The target is a sulfurtransferase from Actinomycetes.

Target sequence: MVSALPAEPPRRRARFASVDALLADARRQLVRVTPHQAAHRVRAGAVLVDIRPQWQREADGVVPGALHVDRNHLEWRLHPESGASLPQATWDAEWIVLCTEGYTSSLAAAALRSLGLDATDVVGGIHAWRAAGLPVSTLPIADVSGAGETVVP

Starting minibinder sequence: GKSKKEIFEEEKNFAIKALIAVAKAESKRKGSKDLLVEKDALEAYVRFVKEIASDDPNYTLEDAKKDVLKGVKKYAKKNGVKLKIIQ

Predicted structure:
Amino acid sequence: MVSALPAEPPRRRARFASVDALLADARRQLVRVTPHQAAHRVRAGAVLVDIRPQWQREADGVVPGALHVDRNHLEWRLHPESGASLPQATWDAEWIVLCTEGYTSSLAAAALRSLGLDATDVVGGIHAWRAAGLPVSTLPIADVSGAGETVVP
Amino acid sequence: GKSKKEIFEEEKNFAIKALIAVAKAESKRKGSKDLLVEKDALEAYVRFVKEIASDDPNYTLEDAKKDVLKGVKKYAKKNGVKLKIIQ
């Protein structure tokens, strides 16, 4: 009845058929915001988190007042009980994640929500933010020493 | 200056242009000749337009959706591209 051996192993089982499907699933967990909505919520106490690496921040500029957290550290820096959390990382914090064009930030925000955090992201990232005419500052190279967390003045 | 209605129309038009810019970036990323509008981006900008008009009880979320789509469709027709709403 059963073949002694398969000729070739099957492809690994996948939860999603494509990267687009993975992204769509992440976004089902989110009520994403435009740059203007994000700016409004930040004025009301939400924390804008820029997860871009330094070279992207140098190229596209930074949002004044945004908290910078490296994508690789994000979940630990924002989860209040991780043992590595930032002072801003409280259970009632409202997080708005920013990347270049709004793709990586959606995956990141969904991961944060899976940890019970109040998180979303900015449609279109810093590119949409800039196009909306909202404030953007040049990242001074001398002010970034590789610490990984800064608040742009 | 400007009346509340004029300010609303300008802000609405600006929001529609911003959504179009986001859609053009997605279309470029996908290598598409069509204008690809991601559904959740559309929904975010529709909510934003509704919020701009929050003090008008007669302007509904459905009205905001119709206005945003009308603007995006007008852009697509003017530029000779097909509009597609995608996930």

All structures and binding outcomes here are predicted, not measured.

The mutant that changes the binder's glutamate 26 to glutamine and alanine 44 to valine loses predicted binding strength against the starting design, which remains the reference, or best design so far. In helix 1, Gln26 keeps the hydrogen bond to target Tyr103. In helix 2, Val44 presses against target Arg32, Val33 and Val123, where alanine only grazed the surface. Contacts shift elsewhere, with binder Phe14 leaving target His36 and Ala132. Valine may nudge the binder out of position, but neither swap is tested alone.

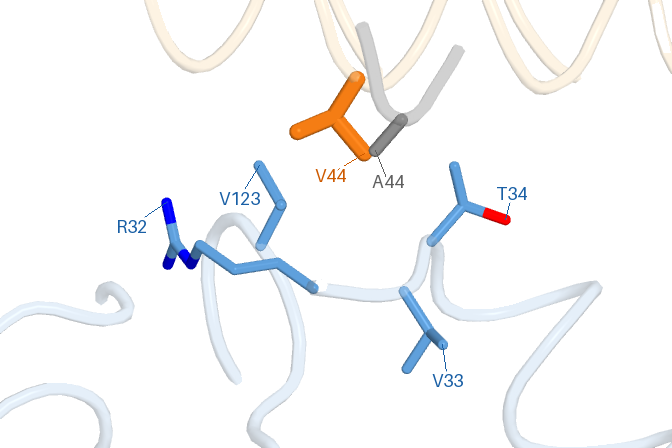
Alanine 44 to valine beside target Arg32, Val33, Thr34 and Val123, with the old side chain gray, the new one orange and target residues blue. These views use one predicted model apiece and draw its polar contacts as dashes; the text counts only contacts that most of the models share.

The binder is altered by swapping tyrosine 45 to glutamine, and its modelled grip loosens sharply. The tyrosine, in helix 2, rests against target Thr34 and Val123, whereas the mutant cannot be placed reliably. A flexible, polar amide is probably a poor substitute for the broad ring.

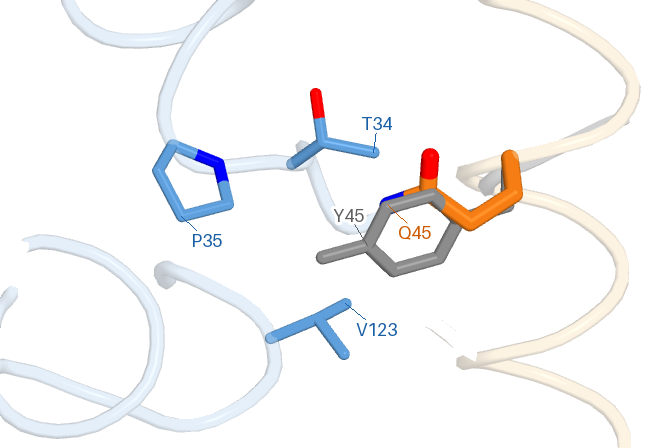
Tyrosine 45 to glutamine, laid onto the reference pose, with target Thr34, Pro35 and Val123.

The outcome of changing alanine 18 to valine is a predicted gain in binding. Alanine makes no lasting contact from this helix 1 site, but valine reaches target Ala131 and Ala132, and binder Arg29 gains a salt bridge to target Asp20. Two extra methyl groups plausibly fill a gap over the small, nonpolar alanines. This mutant becomes the reference.

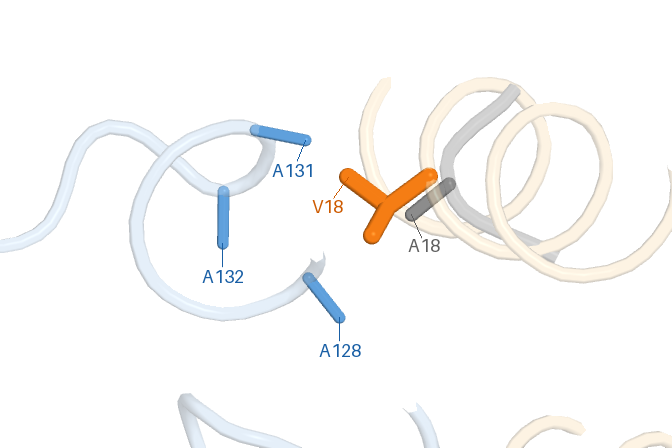
Alanine 18 to valine, with target Ala128, Ala131 and Ala132.

With phenylalanine 48 changed to valine, the computed interaction loses much of its strength. The ring extends from helix 2 across target Thr34, His36 and Gln37, and without it no dependable binding arrangement emerges. Valine is probably too short to cover that surface.

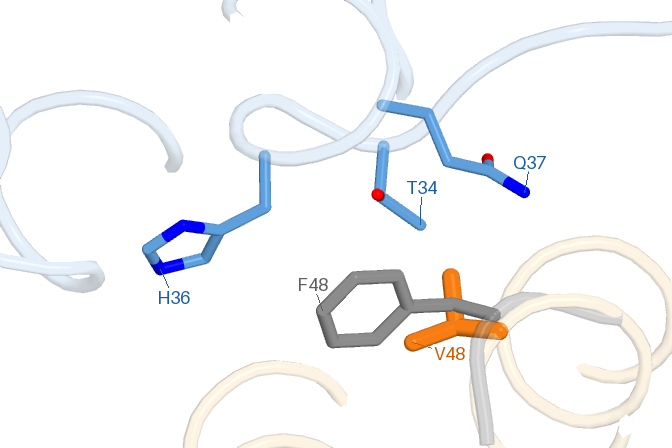
Phenylalanine 48 to valine, with target Thr34, His36 and Gln37.

Swapping tyrosine 45 to histidine greatly loosens the predicted grip. Tyrosine lies against target Thr34 in this reference, and histidine touches both Thr34 and Val123, while binder Val18 loses target Ala131. These modest changes do not explain so large a loss.

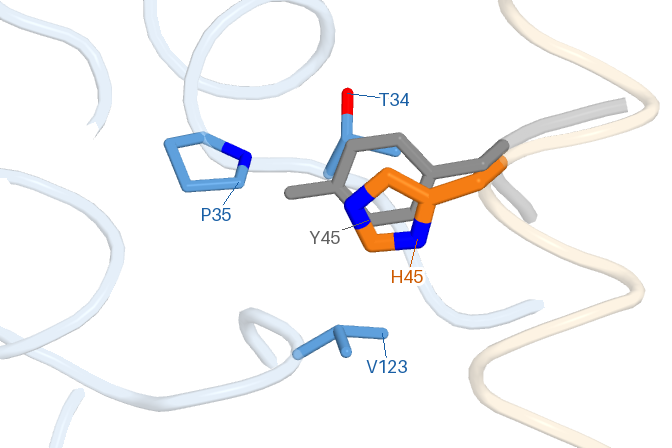
Tyrosine 45 to histidine, with target Thr34, Pro35 and Val123.

The result of changing glutamate 51 to methionine is a large loss of predicted binding. Glutamate, in helix 2, touches target Gln37 and hydrogen-bonds to it, while the mutant has no convincing placement. Methionine is a poor hydrogen-bond partner for an amide, which suggests that the polar contact matters.

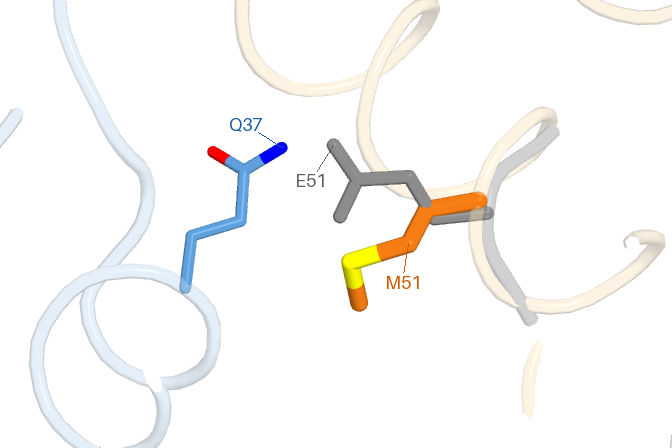
Glutamate 51 to methionine, with target Gln37.

The mutant combining glutamate 26 to aspartate with arginine 29 to glutamine is expected to bind far more weakly than the reference. Both original helix 1 residues hydrogen-bond to target Tyr103, and Arg29 also lies against that ring and pairs with target Asp20. The mutant's position on the target is uncertain. Shorter reach and the lost positive charge could each contribute.

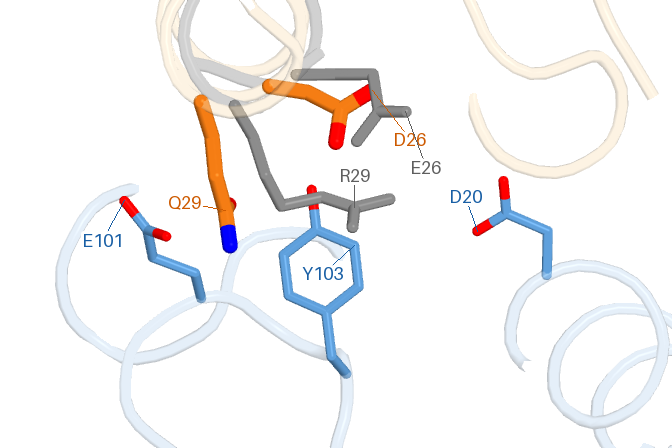
Glutamate 26 to aspartate and arginine 29 to glutamine, laid onto the reference pose, with target Asp20, Glu101 and Tyr103.

The binder is altered by changing phenylalanine 48 to isoleucine, and its computed hold becomes much looser. The ring's contacts with target Thr34, His36 and Gln37 give way to an unresolved binding mode. As with valine, hydrophobicity seems insufficient, perhaps because a branched chain cannot present a flat face.

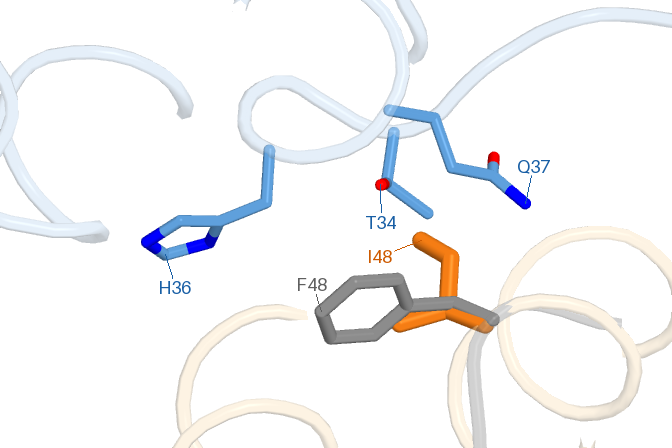
Phenylalanine 48 to isoleucine, laid onto the reference pose, with target Thr34, His36 and Gln37.

The outcome of swapping phenylalanine 48 to histidine is a gain in modelled binding. Histidine stays against target Thr34 and His36, gives up the contact with Gln37 and adds a hydrogen bond to Thr34. Imidazole appears to suit this polar patch by combining a flat ring with hydrogen-bonding nitrogens. His48 joins Val18 in the reference.

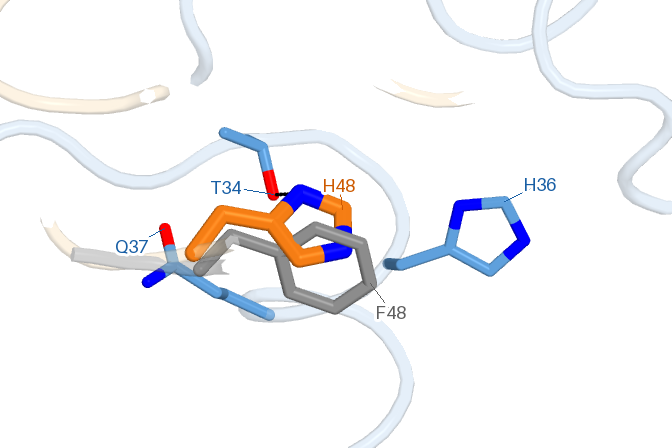
Phenylalanine 48 to histidine, with target Thr34, His36 and Gln37.

With alanine 44 changed to leucine, the predicted interaction weakens severely. Alanine lightly brushes target Arg32, Thr34, Gln37 and Val123, and the leucine mutant finds no reliable fit. Those light contacts may mark a space too tight for a larger side chain.

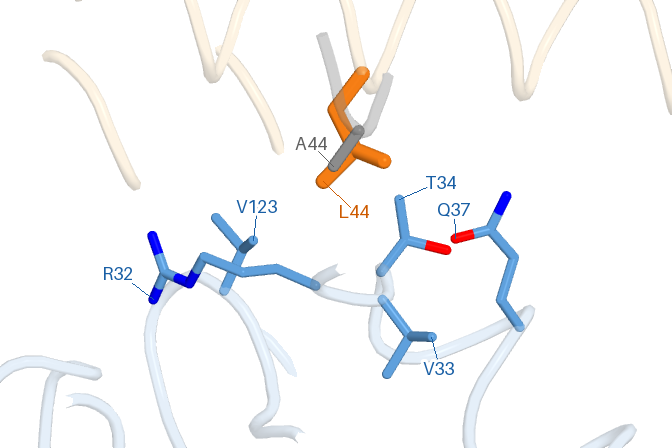
Alanine 44 to leucine, with target Arg32, Val33, Thr34, Gln37 and Val123.

Swapping arginine 47 to aspartate leaves the expected grip about as it was. From helix 2, arginine leans on target Val31 and hydrogen-bonds to the backbone of target Arg32. Aspartate instead hydrogen-bonds to target Gln37, which may compensate despite the reversed charge. The reference keeps Arg47.

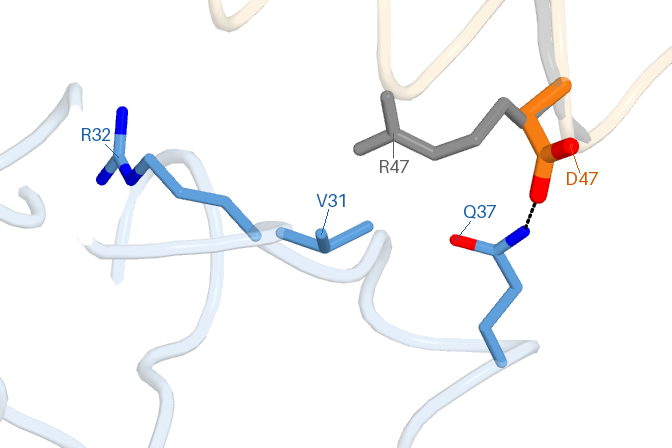
Arginine 47 to aspartate, with target Val31, Arg32 and Gln37.

The result of changing lysine 30 to arginine along with alanine 44 to valine is a predicted loss of binding. Arg30, in helix 1, preserves the salt bridge to target Asp20, and Val44 again presses on target Arg32, Val33 and Val123. However, binder Val22 loses target Val123, and binder Asp40 loses its salt bridge to target Arg27 and its packing against Arg32. Crowding at position 44 would fit all the mutants that enlarge it, though Arg30 may contribute.

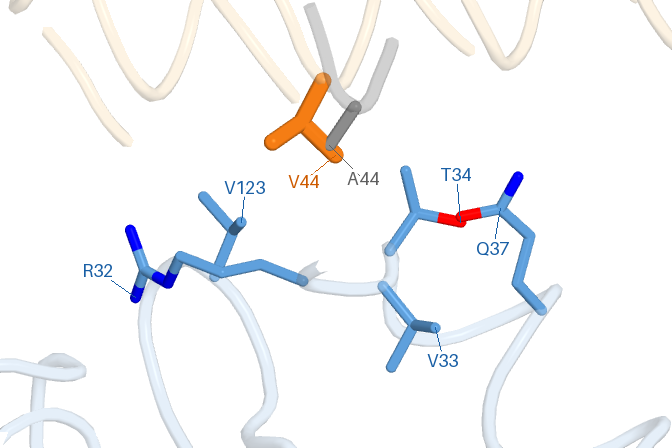
Alanine 44 to valine, with target Arg32, Val33, Thr34, Gln37 and Val123.

The mutant carrying alanine 53 to glycine and lysine 74 to glutamate roughly keeps the computed binding strength of the reference. Neither site, in helices 2 and 3 respectively, makes steady contact with the target before or after, which probably explains the tolerance, although binder Val22 loses touch with target Val123. Neither swap is carried forward.

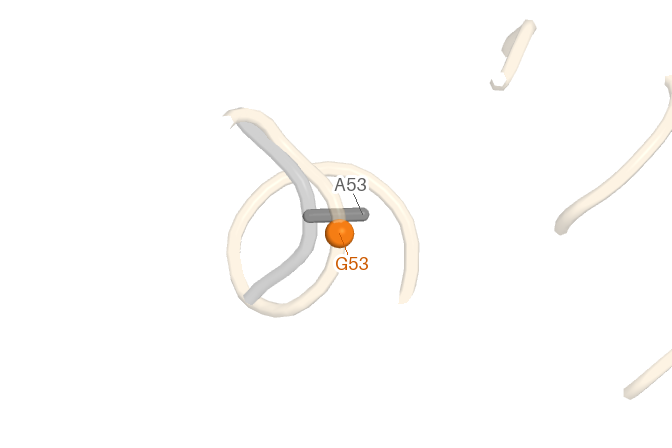
Alanine 53 to glycine, with no target residue near enough to draw.

The binder is altered by swapping glutamate 38 to tyrosine and tyrosine 45 to leucine, and its predicted hold slackens greatly. In the binder's strand, Glu38 forms a salt bridge with target Arg27, whereas Tyr38 only skims target Leu23, Arg27 and Tyr103. Leu45 scarcely reaches target Thr34 and loses Val123. Binder Val18, Val22 and Glu26 also shed contacts, so the disturbance spreads to helix 1, but it cannot be assigned to either swap alone.

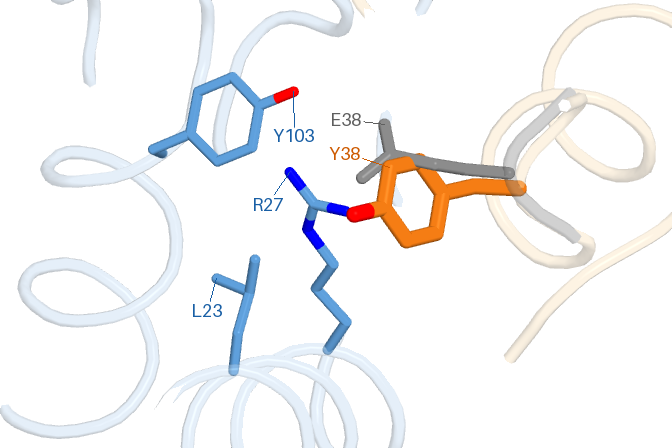
Glutamate 38 to tyrosine, with target Leu23, Arg27 and Tyr103.

The outcome of changing tyrosine 45 to glutamate is a steep loss of modelled binding. Without the ring against target Thr34 and Val123, no trustworthy complex emerges. Glutamate offers less packing surface and would probably pay a penalty for bringing its charge near the nonpolar valine.

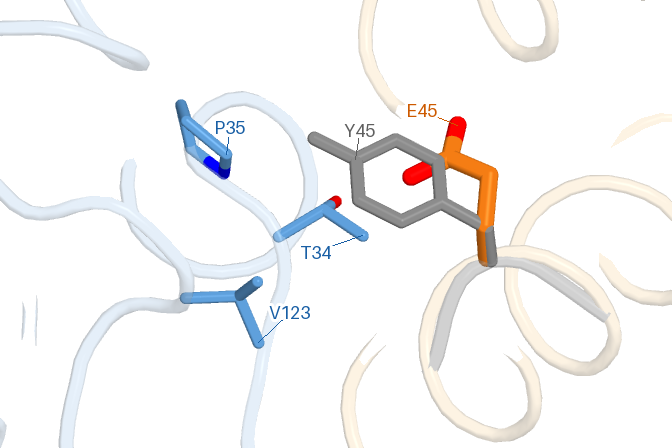
Tyrosine 45 to glutamate, laid onto the reference pose, with target Thr34, Pro35 and Val123.

With alanine 21 changed to lysine and glycine 31 to lysine, the predicted interaction gains strength over the reference. Neither original residue has a lasting target contact. Lys21, in helix 1, just brushes target Ala131, and Lys31, in a loop, still makes no steady contact. The contacts do not explain the gain or show which swap is responsible. Both lysines enter the reference.

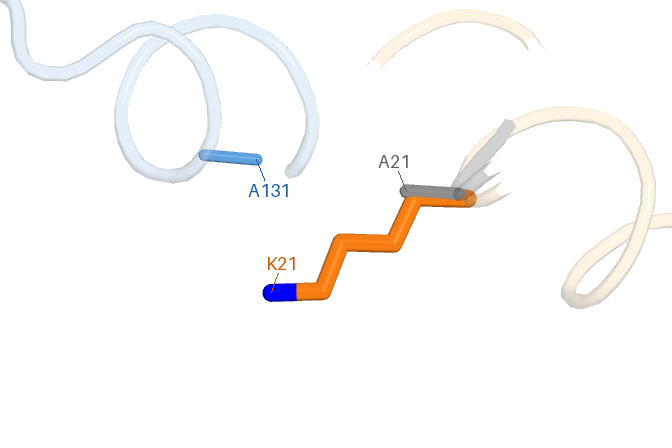
Alanine 21 to lysine, with target Ala131.

Swapping lysine 21 to tryptophan loosens the computed grip. Where lysine only grazed target Ala131, the indole lies against target His127, Ala128 and Ala131, but binder Val22 loses target Gly124. The bulky ring may make its own contacts at the expense of the helix's overall fit. Lys21 stays.

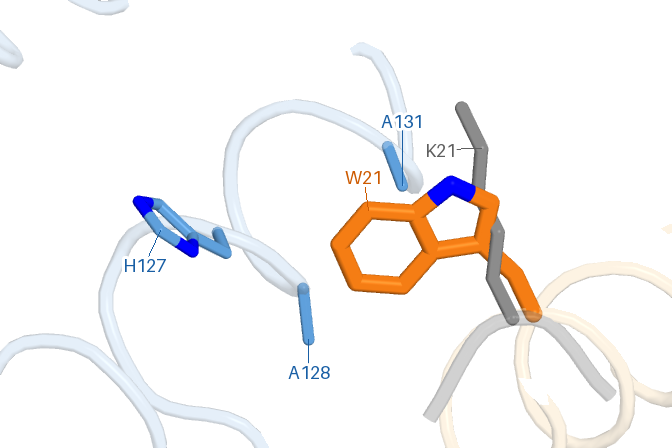
Lysine 21 to tryptophan, with target His127, Ala128 and Ala131.

The result of changing arginine 29 to valine is a loss of predicted binding. Arginine forms a salt bridge with target Asp20 and both hydrogen-bonds to and rests against target Tyr103. Valine merely brushes target Glu101, apparently lacking the length and charge to take over those roles.

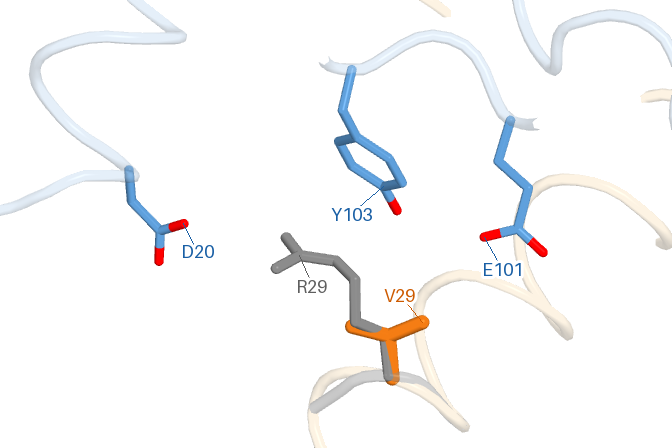
Arginine 29 to valine, with target Asp20, Glu101 and Tyr103.

The best design overall carries alanine 18 to valine, alanine 21 to lysine, glycine 31 to lysine and phenylalanine 48 to histidine. It is predicted to bind far better than the starting design, and its interface is modelled with confidence.

Final sequence: GKSKKEIFEEEKNFAIKVLIKVAKAESKRKKSKDLLVEKDALEAYVRHVKEIASDDPNYTLEDAKKDVLKGVKKYAKKNGVKLKIIQ

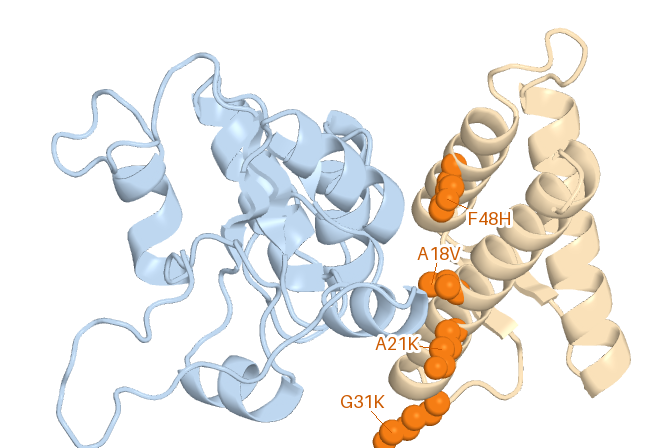
The whole final complex, with the target pale blue, the binder pale orange and side chains that differ from the start as orange spheres.

Against this target, the predictions favor closely fitted packing supported by polar contacts. On binder helix 1, compact nonpolar side chains suit the surface: Val18 covers target Ala128, Ala131 and Ala132, and Val22 meets target Val123 and Gly124, with binder Phe14 adding a contact to Ala132. Charged binder residues hold the neighboring region, with Glu26 and Arg29 reaching target Tyr103, Arg29 and Lys30 pairing with target Asp20, and Glu38 and Asp40 with target Arg27. The binder's Lys21 and Lys31 are favored as a pair, for unclear reasons.

On binder helix 2, the predictions favor a small alanine at 44, tyrosine at 45 against target Thr34 and Val123, a flat ring at 48, preferably histidine bonded to target Thr34, and glutamate at 51 for target Gln37. Position 47 accepts either arginine or aspartate. The predictions argue against enlarging Ala44, replacing Tyr45, putting a branched aliphatic residue at 48, removing the polar groups at 29 or 51, or placing tryptophan at 21, even though it touches more of the target.